# Nanobody substitutions against a PD-(D/E)XK nuclease superfamily protein

The target is a PD-(D/E)XK nuclease superfamily protein from Tepidimonas taiwanensis.

Target sequence: MQRVVIELKLYRKGSLDALIAEGLTQTADYADKAGADEAHLVIFDRRPGIAWEDKIWQRSETVSRTPDGGSDAGARTIGVWGC

Starting nanobody, numbered sequentially along the chain: EVQLQASGGGLVQAGGSLRLSCAASGRTFGLLVMAWFRQAPGKEREFVTAINLLDDKPSYTDSVKGRFTISRDNAKNTVYLEMNSLKPEDTAVYYCATSYITSSDPRRLLGLMAYWGQGTQVTVSS

Here is the predicted structure of the unmutated complex.
């Protein structure tokens, strides 16, 4: 059975990068605890006055999977989606 | 936690060179990026350079390309910034920073940095 973790964040104001950094850490931790094969962070952009095409995007960020375990646990790539 | 010690700043005349060091201690396994930022008086902190700790690939802001070189020690706990052909506009407090999160887009690195050094002053006189 393939497992996919999806973390959702609402974005209304403030730094998008700070929101993503927080979300990435949470998503990686949740994915590791769940034994997930894939992990994704979805940012629902609720900013008023922003055109919808500026809210739609995708990229990938890399998060270390070894906060305490040494160098051999590797890194997890998390898909990050704006919508 | 990770602790970063930045050093090597000083006063230098325009055209001169400096070498900054950033030594990491604590929980250093799994760090993915080491970056240098700088902040001049009255300005926002800005990206200068970074090195990806998985593949040692550097990136640089345009204003320092060809003049600055980032590298790291084979022991991998210390990162260096060689600054050549210094200009008065390079005057700033230089901060090293690191994270267990990285991005290939340097514009995102400032917001992804989890641990910061205290900074080291670089002053370039004309």
């Amino acid at each position: 059975m393939q497992r996919v973790v999806i973390e959702l964040k609402l974005y209304r104001k403030g730094s998008l990068d700070a929101l993503i950094a927080e979300g990435l850490t949470q998503t990686a931790d949740y994915a590791d605890k769940a034994g997930a094969d894939e992990a994704h962070l979805v940012i629902f952009d609720r900013r008023p006055g922003i055109a919808w095409e500026d809210k739609i995007w995708q990229r990938s960020e890399t998060v270390s999977r070894t906060p305490d375990g040494g160098s051999d646990a590797g890194a997890r790539t998390i898909g990050v989606w704006g919508c | 936690e990770v602790q970063l010690q930045a050093s090597g700043g000083g006063l230098v005349q325009a055209g001169g060179s400096l070498r900054l060091s950033c030594a990491a201690s604590g929980r250093t396994f799994g760090l993915l990026v080491m970056a240098w930022f700088r902040q001049a008086p009255g300005k926002e902190r800005e990206f200068v350079t970074a090195i990806n700790l998985l593949d040692d690939k550097p990136s640089y802001t345009d204003s320092v390309k060809g003049r600055f070189t980032i590298s790291r020690d084979n022991a991998k706990n210390t990162v260096y910034l060689e600054m050549n052909s210094l200009k008065p506009e390079d005057t700033a407090v230089y901060y090293c920073a690191t994270s267990y999160i990285t991005s290939s887009d340097p514009r995102r690195l400032l917001g992804l940095m989890a641990y910061w050094g205290q900074g080291t002053q670089v002053t370039v006189s004309s």

All structures here are computed, and the effect of each substitution is inferred from those predictions rather than measured.

## 1. R27L and L32R

For R27L with L32R, the predicted call is worse than the starting design, which serves as the baseline. Both positions lie in the binder's CDR1. R27 only grazes the target's loop residues P67 and D68, whereas L32 rests against the target's strand residues T62, V63, S64 and A75. The mutant cannot be placed reliably, so its contacts are unknown. A long, charged arginine plausibly suits this patch of small, uncharged side chains poorly, although R27L may also contribute.

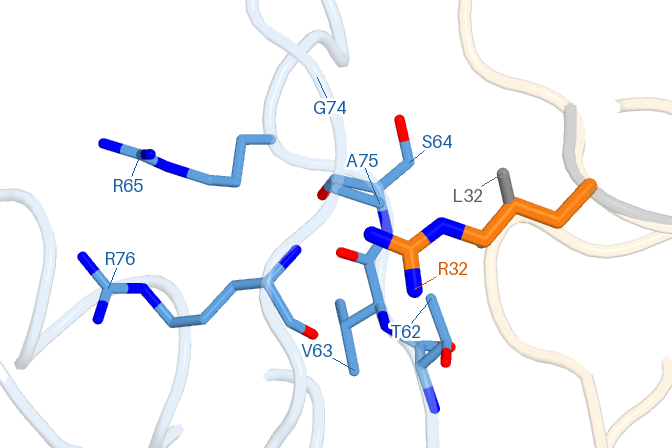
L32R, laid onto the baseline pose near target T62, V63, S64 and A75, with the old side chain gray, the new one orange and target residues blue. These views use one predicted model apiece and draw its polar contacts as dashes; the description keeps to bonds found in a majority of the models.

## 2. R27W and L32N

Per the model, R27W with L32N probably lowers affinity for the target. The docking is again too uncertain to read. Asparagine is close to leucine in size, but it brings a polar amide to the place where binder L32 offers hydrocarbon to target V63 and A75. Lost nonpolar contact is a reasonable explanation, though it cannot be separated from the effect of a bulky tryptophan at binder position 27.

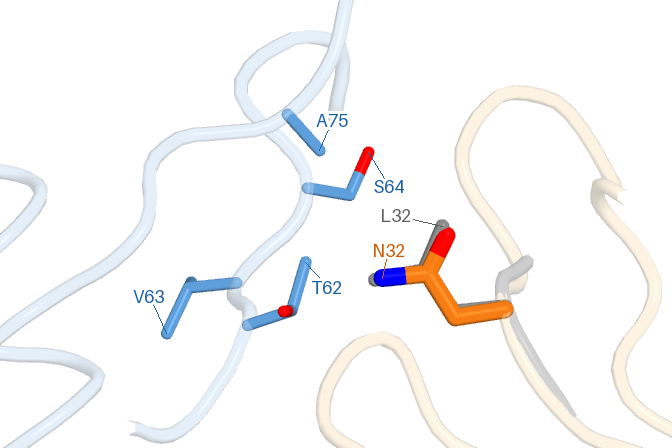
L32N, laid onto the baseline pose beside target T62, V63, S64 and A75.

## 3. G30Y and L32F

The G30Y/L32F mutant probably binds the target worse, according to the prediction. In the baseline, G30 of CDR1 makes a hydrogen bond through its backbone to target S64. Glycine allows a close approach and backbone angles that other residues find costly. Phenylalanine keeps position 32 hydrophobic but makes it larger and flatter. No dependable complex emerges, and either ring could be crowding the target.

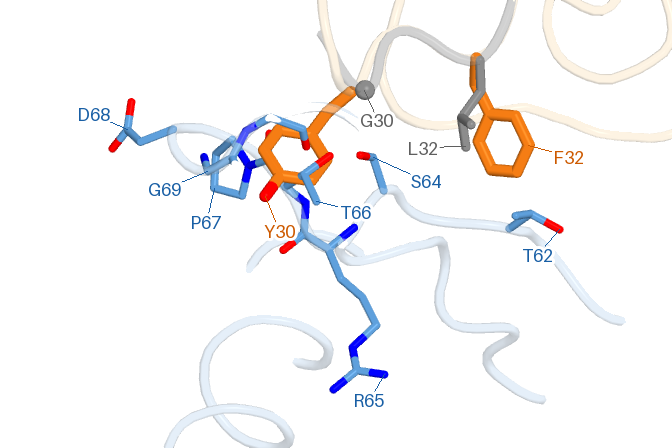
G30Y and L32F, laid onto the baseline pose near target T62, S64 and the stretch from R65 to G70.

## 4. R108K and L112I

Against the target, the R108K/L112I mutant is predicted to perform worse than the baseline. Both substitutions are in CDR3. Binder R108 forms salt bridges with target D17 and E61 while lying against the similarly charged target R59, and binder L112 touches A21 in a target helix.

The changes look conservative, yet they leave the binding mode unresolved. Lysine keeps the charge but lacks arginine's flat guanidinium group, and isoleucine moves the branch closer to the backbone. Either change of shape may matter.

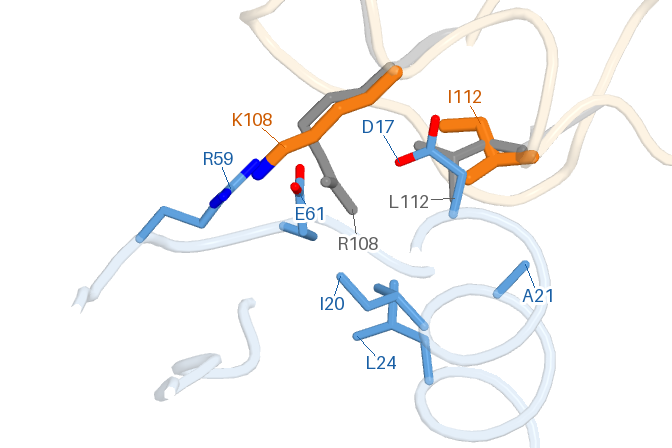
R108K and L112I, laid onto the baseline pose among target D17, A21, L24, R59 and E61.

## 5. F29L

For the binder carrying F29L, predicted association with the target is on par with the baseline. F29 in CDR1 lies against G70 and S71 of a target loop, and the smaller leucine meets G69 instead. This glycine-rich stretch offers little side-chain surface to grip, which may explain why the ring is dispensable. The substitution is not carried forward.

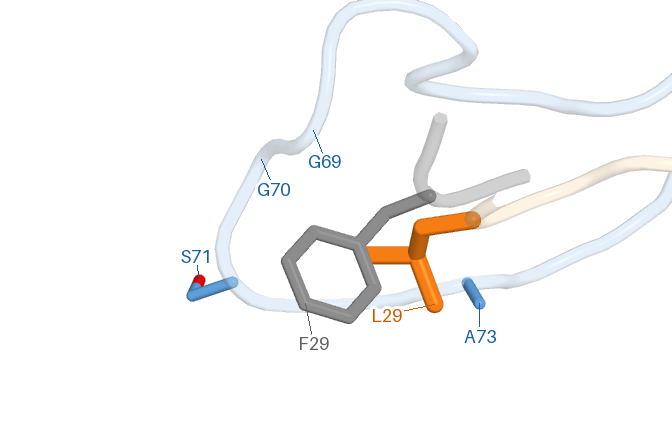
F29L beside target G69, G70, S71 and A73.

## 6. Y100N

The computed call on Y100N is essentially no difference. Y100 in CDR3 touches target S64 and forms a backbone-to-backbone hydrogen bond with it. Asparagine gives up the packing but keeps the bond, suggesting that the main chain matters most here.

Elsewhere, binder S104 gains a backbone hydrogen bond with target S60, and binder S103 and R108 gain packing against target E61 and I20, respectively. Binder I101 loses contact with target A21. These shifts bring no net advantage, and Y100 stays.

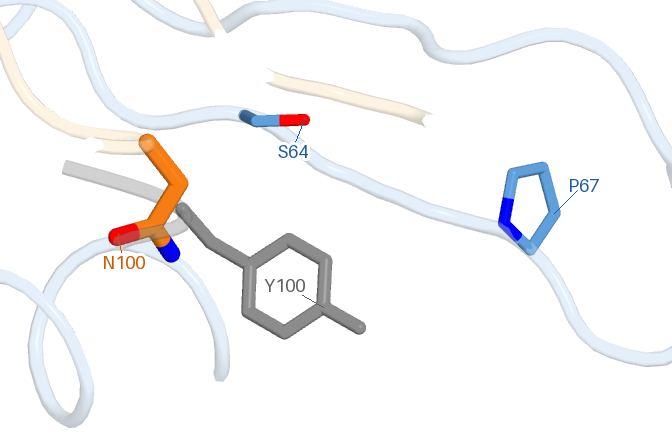
Y100N next to target S64 and P67.

## 7. R27K and S103D

Per the model, R27K with S103D probably weakens affinity for the target. S103 in CDR3 forms a hydrogen bond with target E61, and no trustworthy pose is found for the mutant. Aspartate would replace a hydroxyl donor with a negative charge beside that glutamate. This seems a likelier cause than exchanging one positive residue for another at the binder's peripheral position 27, but the pair does not isolate it.

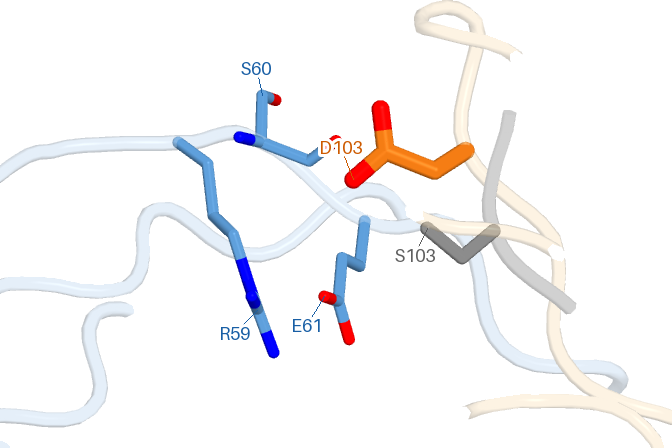
S103D beside target R59, S60 and E61.

## 8. F29I

The F29I mutant is expected to bind the target about equally well. Like leucine before it, isoleucine trades the contacts of binder F29 with target G70 and S71 for one with G69. Position 29 appears to accept differently shaped hydrophobic side chains. The baseline is unchanged.

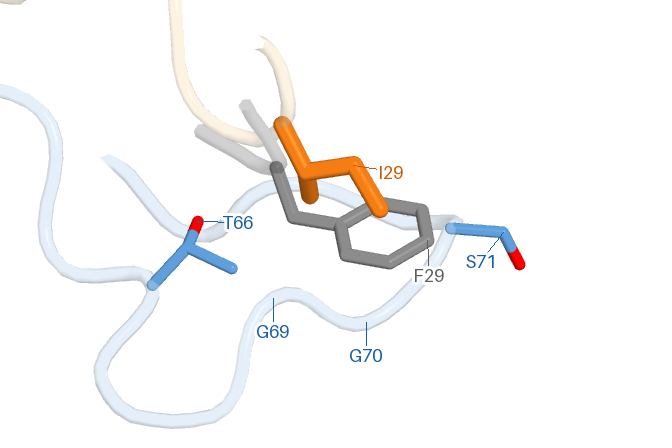
F29I near target T66, G69, G70 and S71.

## 9. L32E and S103R

Against the target, the L32E/S103R mutant performs worse than the baseline in the prediction. Its position on the target is uncertain. Glutamate would bring a charge to the uncharged patch around target V63 that binder L32 covers. Arginine at binder position 103 might seem a natural partner for target E61, but it is much longer than serine, and target R59 is nearby. Any attraction it offers is insufficient to rescue this pair.

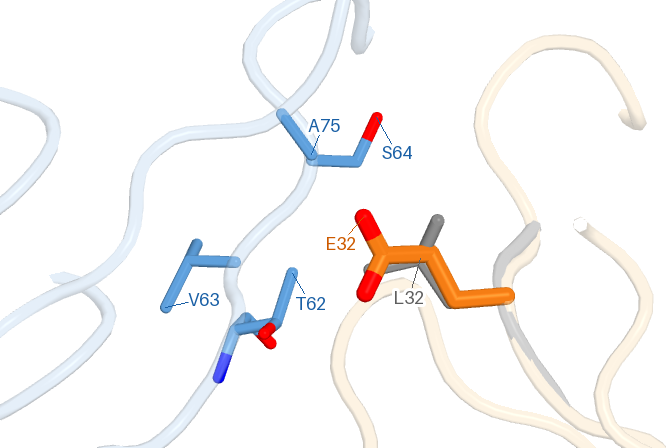
L32E, laid onto the baseline pose against target T62, V63, S64 and A75.

## 10. G30L and L112M

For the binder carrying G30L and L112M, modelled association is disfavored relative to the baseline. No credible arrangement of the complex results. As with tyrosine earlier, leucine adds bulk where binder G30 brings its backbone up to target S64. Methionine puts a more flexible chain where binder L112 meets target A21. The results are consistent with a preference for glycine at 30 and leucine at 112, though neither position has been changed alone.

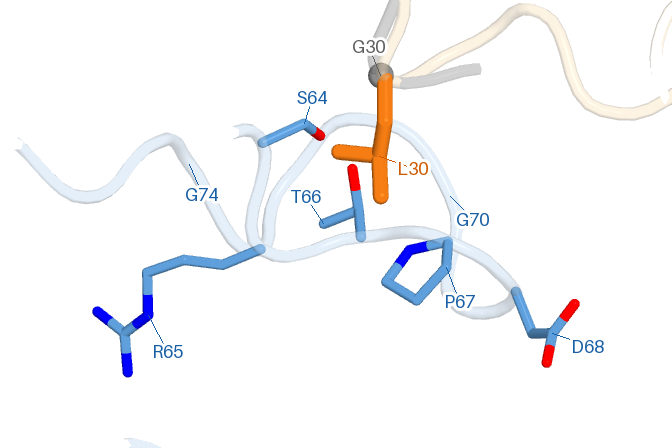
G30L, laid onto the baseline pose near target S64, R65, T66 and P67.

## 11. R27Q and G111H

For R27Q with G111H, the predicted call is about even. Glutamine at binder position 27 makes no lasting contact with the target. In CDR3, G111 only brushes target D17, whereas histidine lies against it and forms a hydrogen bond. Binder S104 also gains hydrogen bonds to the backbone of target S60, and binder S103 settles against target E61, while binder I101 loses target A21.

Added contacts therefore need not improve a design, and neither substitution is kept. The result also suggests that R27 is dispensable, pointing toward the partner substitutions in the earlier mutants that changed it.

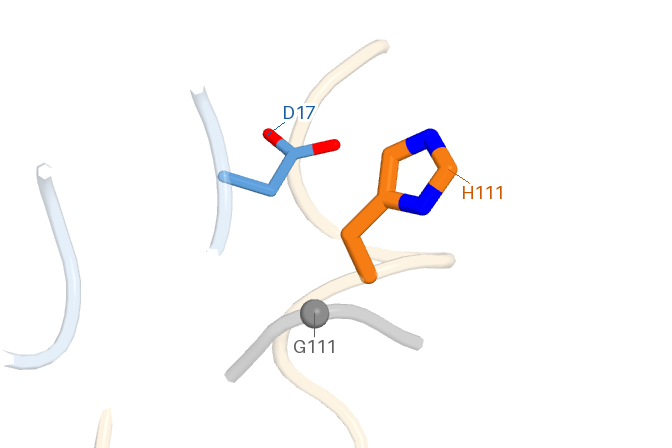
G111H beside target D17.

## 12. L32I and R108Y

Per the model, L32I with R108Y probably boosts affinity for the target by a large margin. Binder I32 keeps the contacts with target T62, V63 and S64 but no longer reaches A75. Binder Y108 gives up the salt bridges to target D17 and E61 and still lies against target R59.

One plausible reading is that tyrosine removes the repulsion between neighboring positive charges and offers R59 an aromatic face, which suits a guanidinium group. Lysine, tried earlier, does neither. Isoleucine, meanwhile, keeps position 32 aliphatic and may fit the strand surface more neatly. The credit cannot be divided between them, and both enter the new baseline.

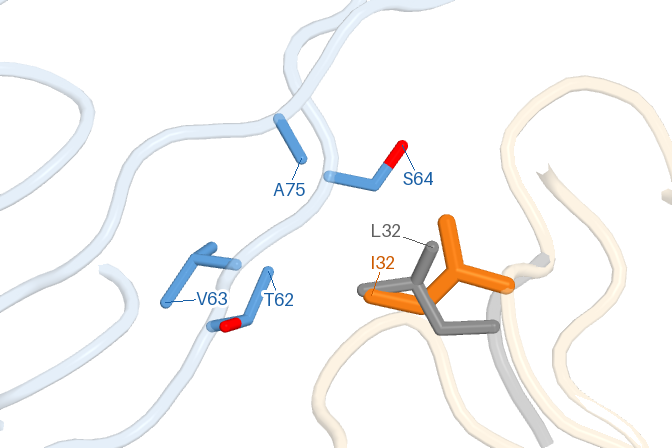
L32I against target T62, V63, S64 and A75.

## 13. I101F and Y108M

The I101F/Y108M mutant probably binds the target far worse than the new baseline, by the model's estimate. I101 in CDR3 sits between the target's helix residues A21 and L24 and its strand residue V63. Phenylalanine may be too large for that hydrophobic site, while methionine removes the binder's ring next to target R59. With no reliable structure for the mutant, either or both could be responsible.

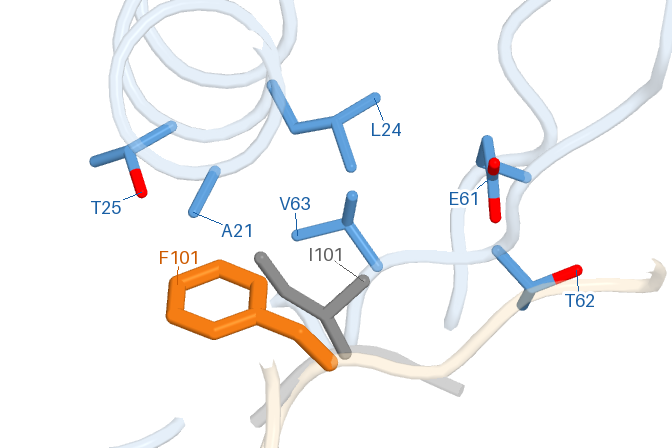
I101F among target A21, L24, T25 and V63.

## 14. T102A

Against the target, the T102A mutant is computed to perform on par with the baseline. This CDR3 residue forms a backbone-to-backbone hydrogen bond with target T62, and alanine preserves it. As at binder position 100, pairing with the target's strand seems to depend little on the side chain. T102 is retained.

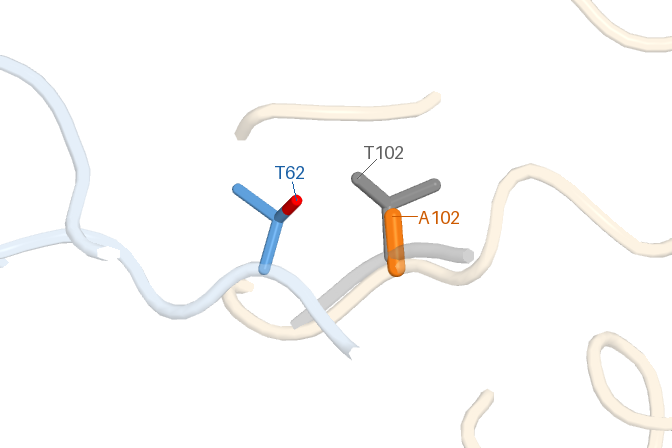
T102A opposite target T62.

## 15. I101L

For the binder carrying I101L, predicted association is disfavored relative to the baseline. Leucine keeps contact with target V63 but exchanges A21 and L24 for T25 and R65. Binder I32 also loses its contact with target V63. Since leucine and isoleucine are isomers, the likely issue is shape: moving the branch shifts the side chain away from the nonpolar helix residues and toward more polar neighbors.

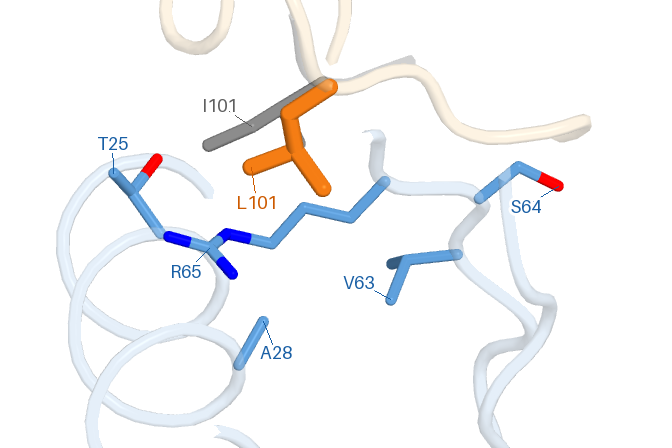
I101L, with the old binder laid onto the new pose, near target T25, A28, V63 and R65.

## 16. I101Q

The predicted call on I101Q is far worse. The mutant no longer docks convincingly. Glutamine would place an amide among target A21, L24 and V63, whose side chains offer it no hydrogen-bonding partners. Together with the leucine result, this suggests that binder position 101 needs both hydrophobicity and the right branching.

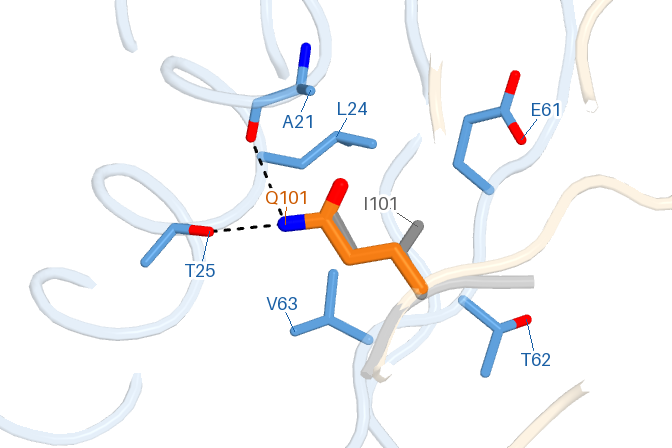
I101Q among target A21, L24, T25 and V63.

## 17. F29L

Per the model, F29L, now made alongside I32 and Y108, probably raises affinity for the target. Binder F29 lies against target G70, S71 and D72 in this baseline, whereas leucine only skims P67. The contacts do not explain the gain. The same substitution was neutral in the starting design, so its effect appears to depend on the rest of the binder. It is carried forward.

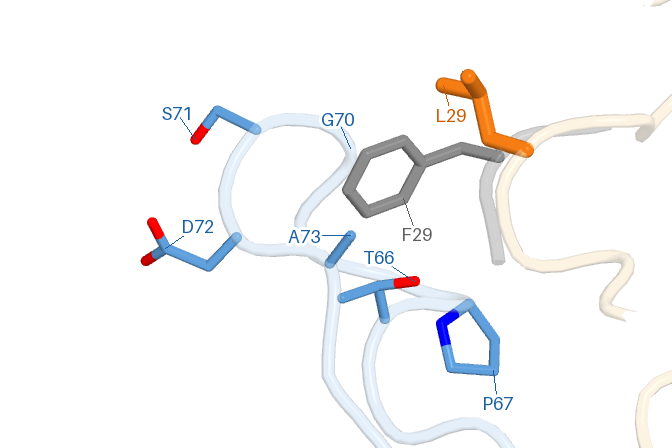
F29L near target P67, G70, S71 and D72.

## What the target asks of a binder

The best design carries F29L, L32I and R108Y. It has a confidently modelled interface and is predicted to bind far better than the starting nanobody.

Final sequence: EVQLQASGGGLVQAGGSLRLSCAASGRTLGLIVMAWFRQAPGKEREFVTAINLLDDKPSYTDSVKGRFTISRDNAKNTVYLEMNSLKPEDTAVYYCATSYITSSDPRYLLGLMAYWGQGTQVTVSS

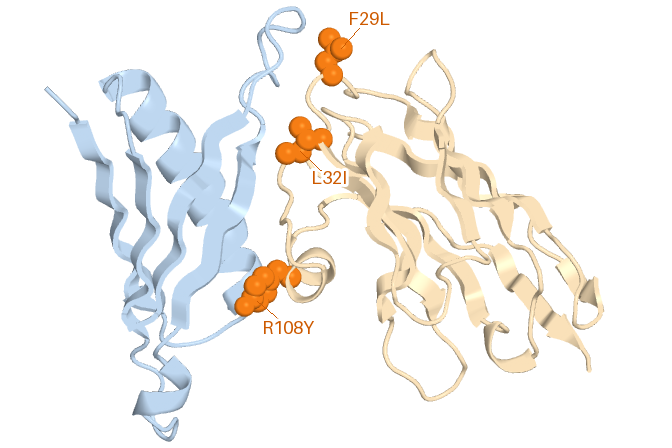
The whole final complex, with the target pale blue, the binder pale orange and the side chains of F29L, L32I and R108Y as orange spheres.

The predictions favor a binder that follows the target's strand from R59 to S64. Backbone hydrogen bonds from binder G30 and Y100 to target S64, and from binder T102 to target T62, hold that alignment. Positions 100 and 102 each tolerate a smaller side chain.

The clearest side-chain preference is for isoleucine at binder position 101, against target L24 and V63. The favored design also has an aliphatic I32 over target T62 and S64, and a neutral, aromatic Y108 against target R59, with no need for the original salt bridges. Binder S103 offers target E61 a small hydroxyl partner, and binder L112 now lies against that same glutamate. At binder position 29, leucine is favored in the final background despite making little contact.

The predictions argue most directly against leucine or glutamine at binder position 101. On the weaker evidence of paired substitutions, they also discourage bulk at 30, polar, charged or aromatic residues at 32, phenylalanine at 101, charge at 103, lysine or methionine at 108, and isoleucine or methionine at 112.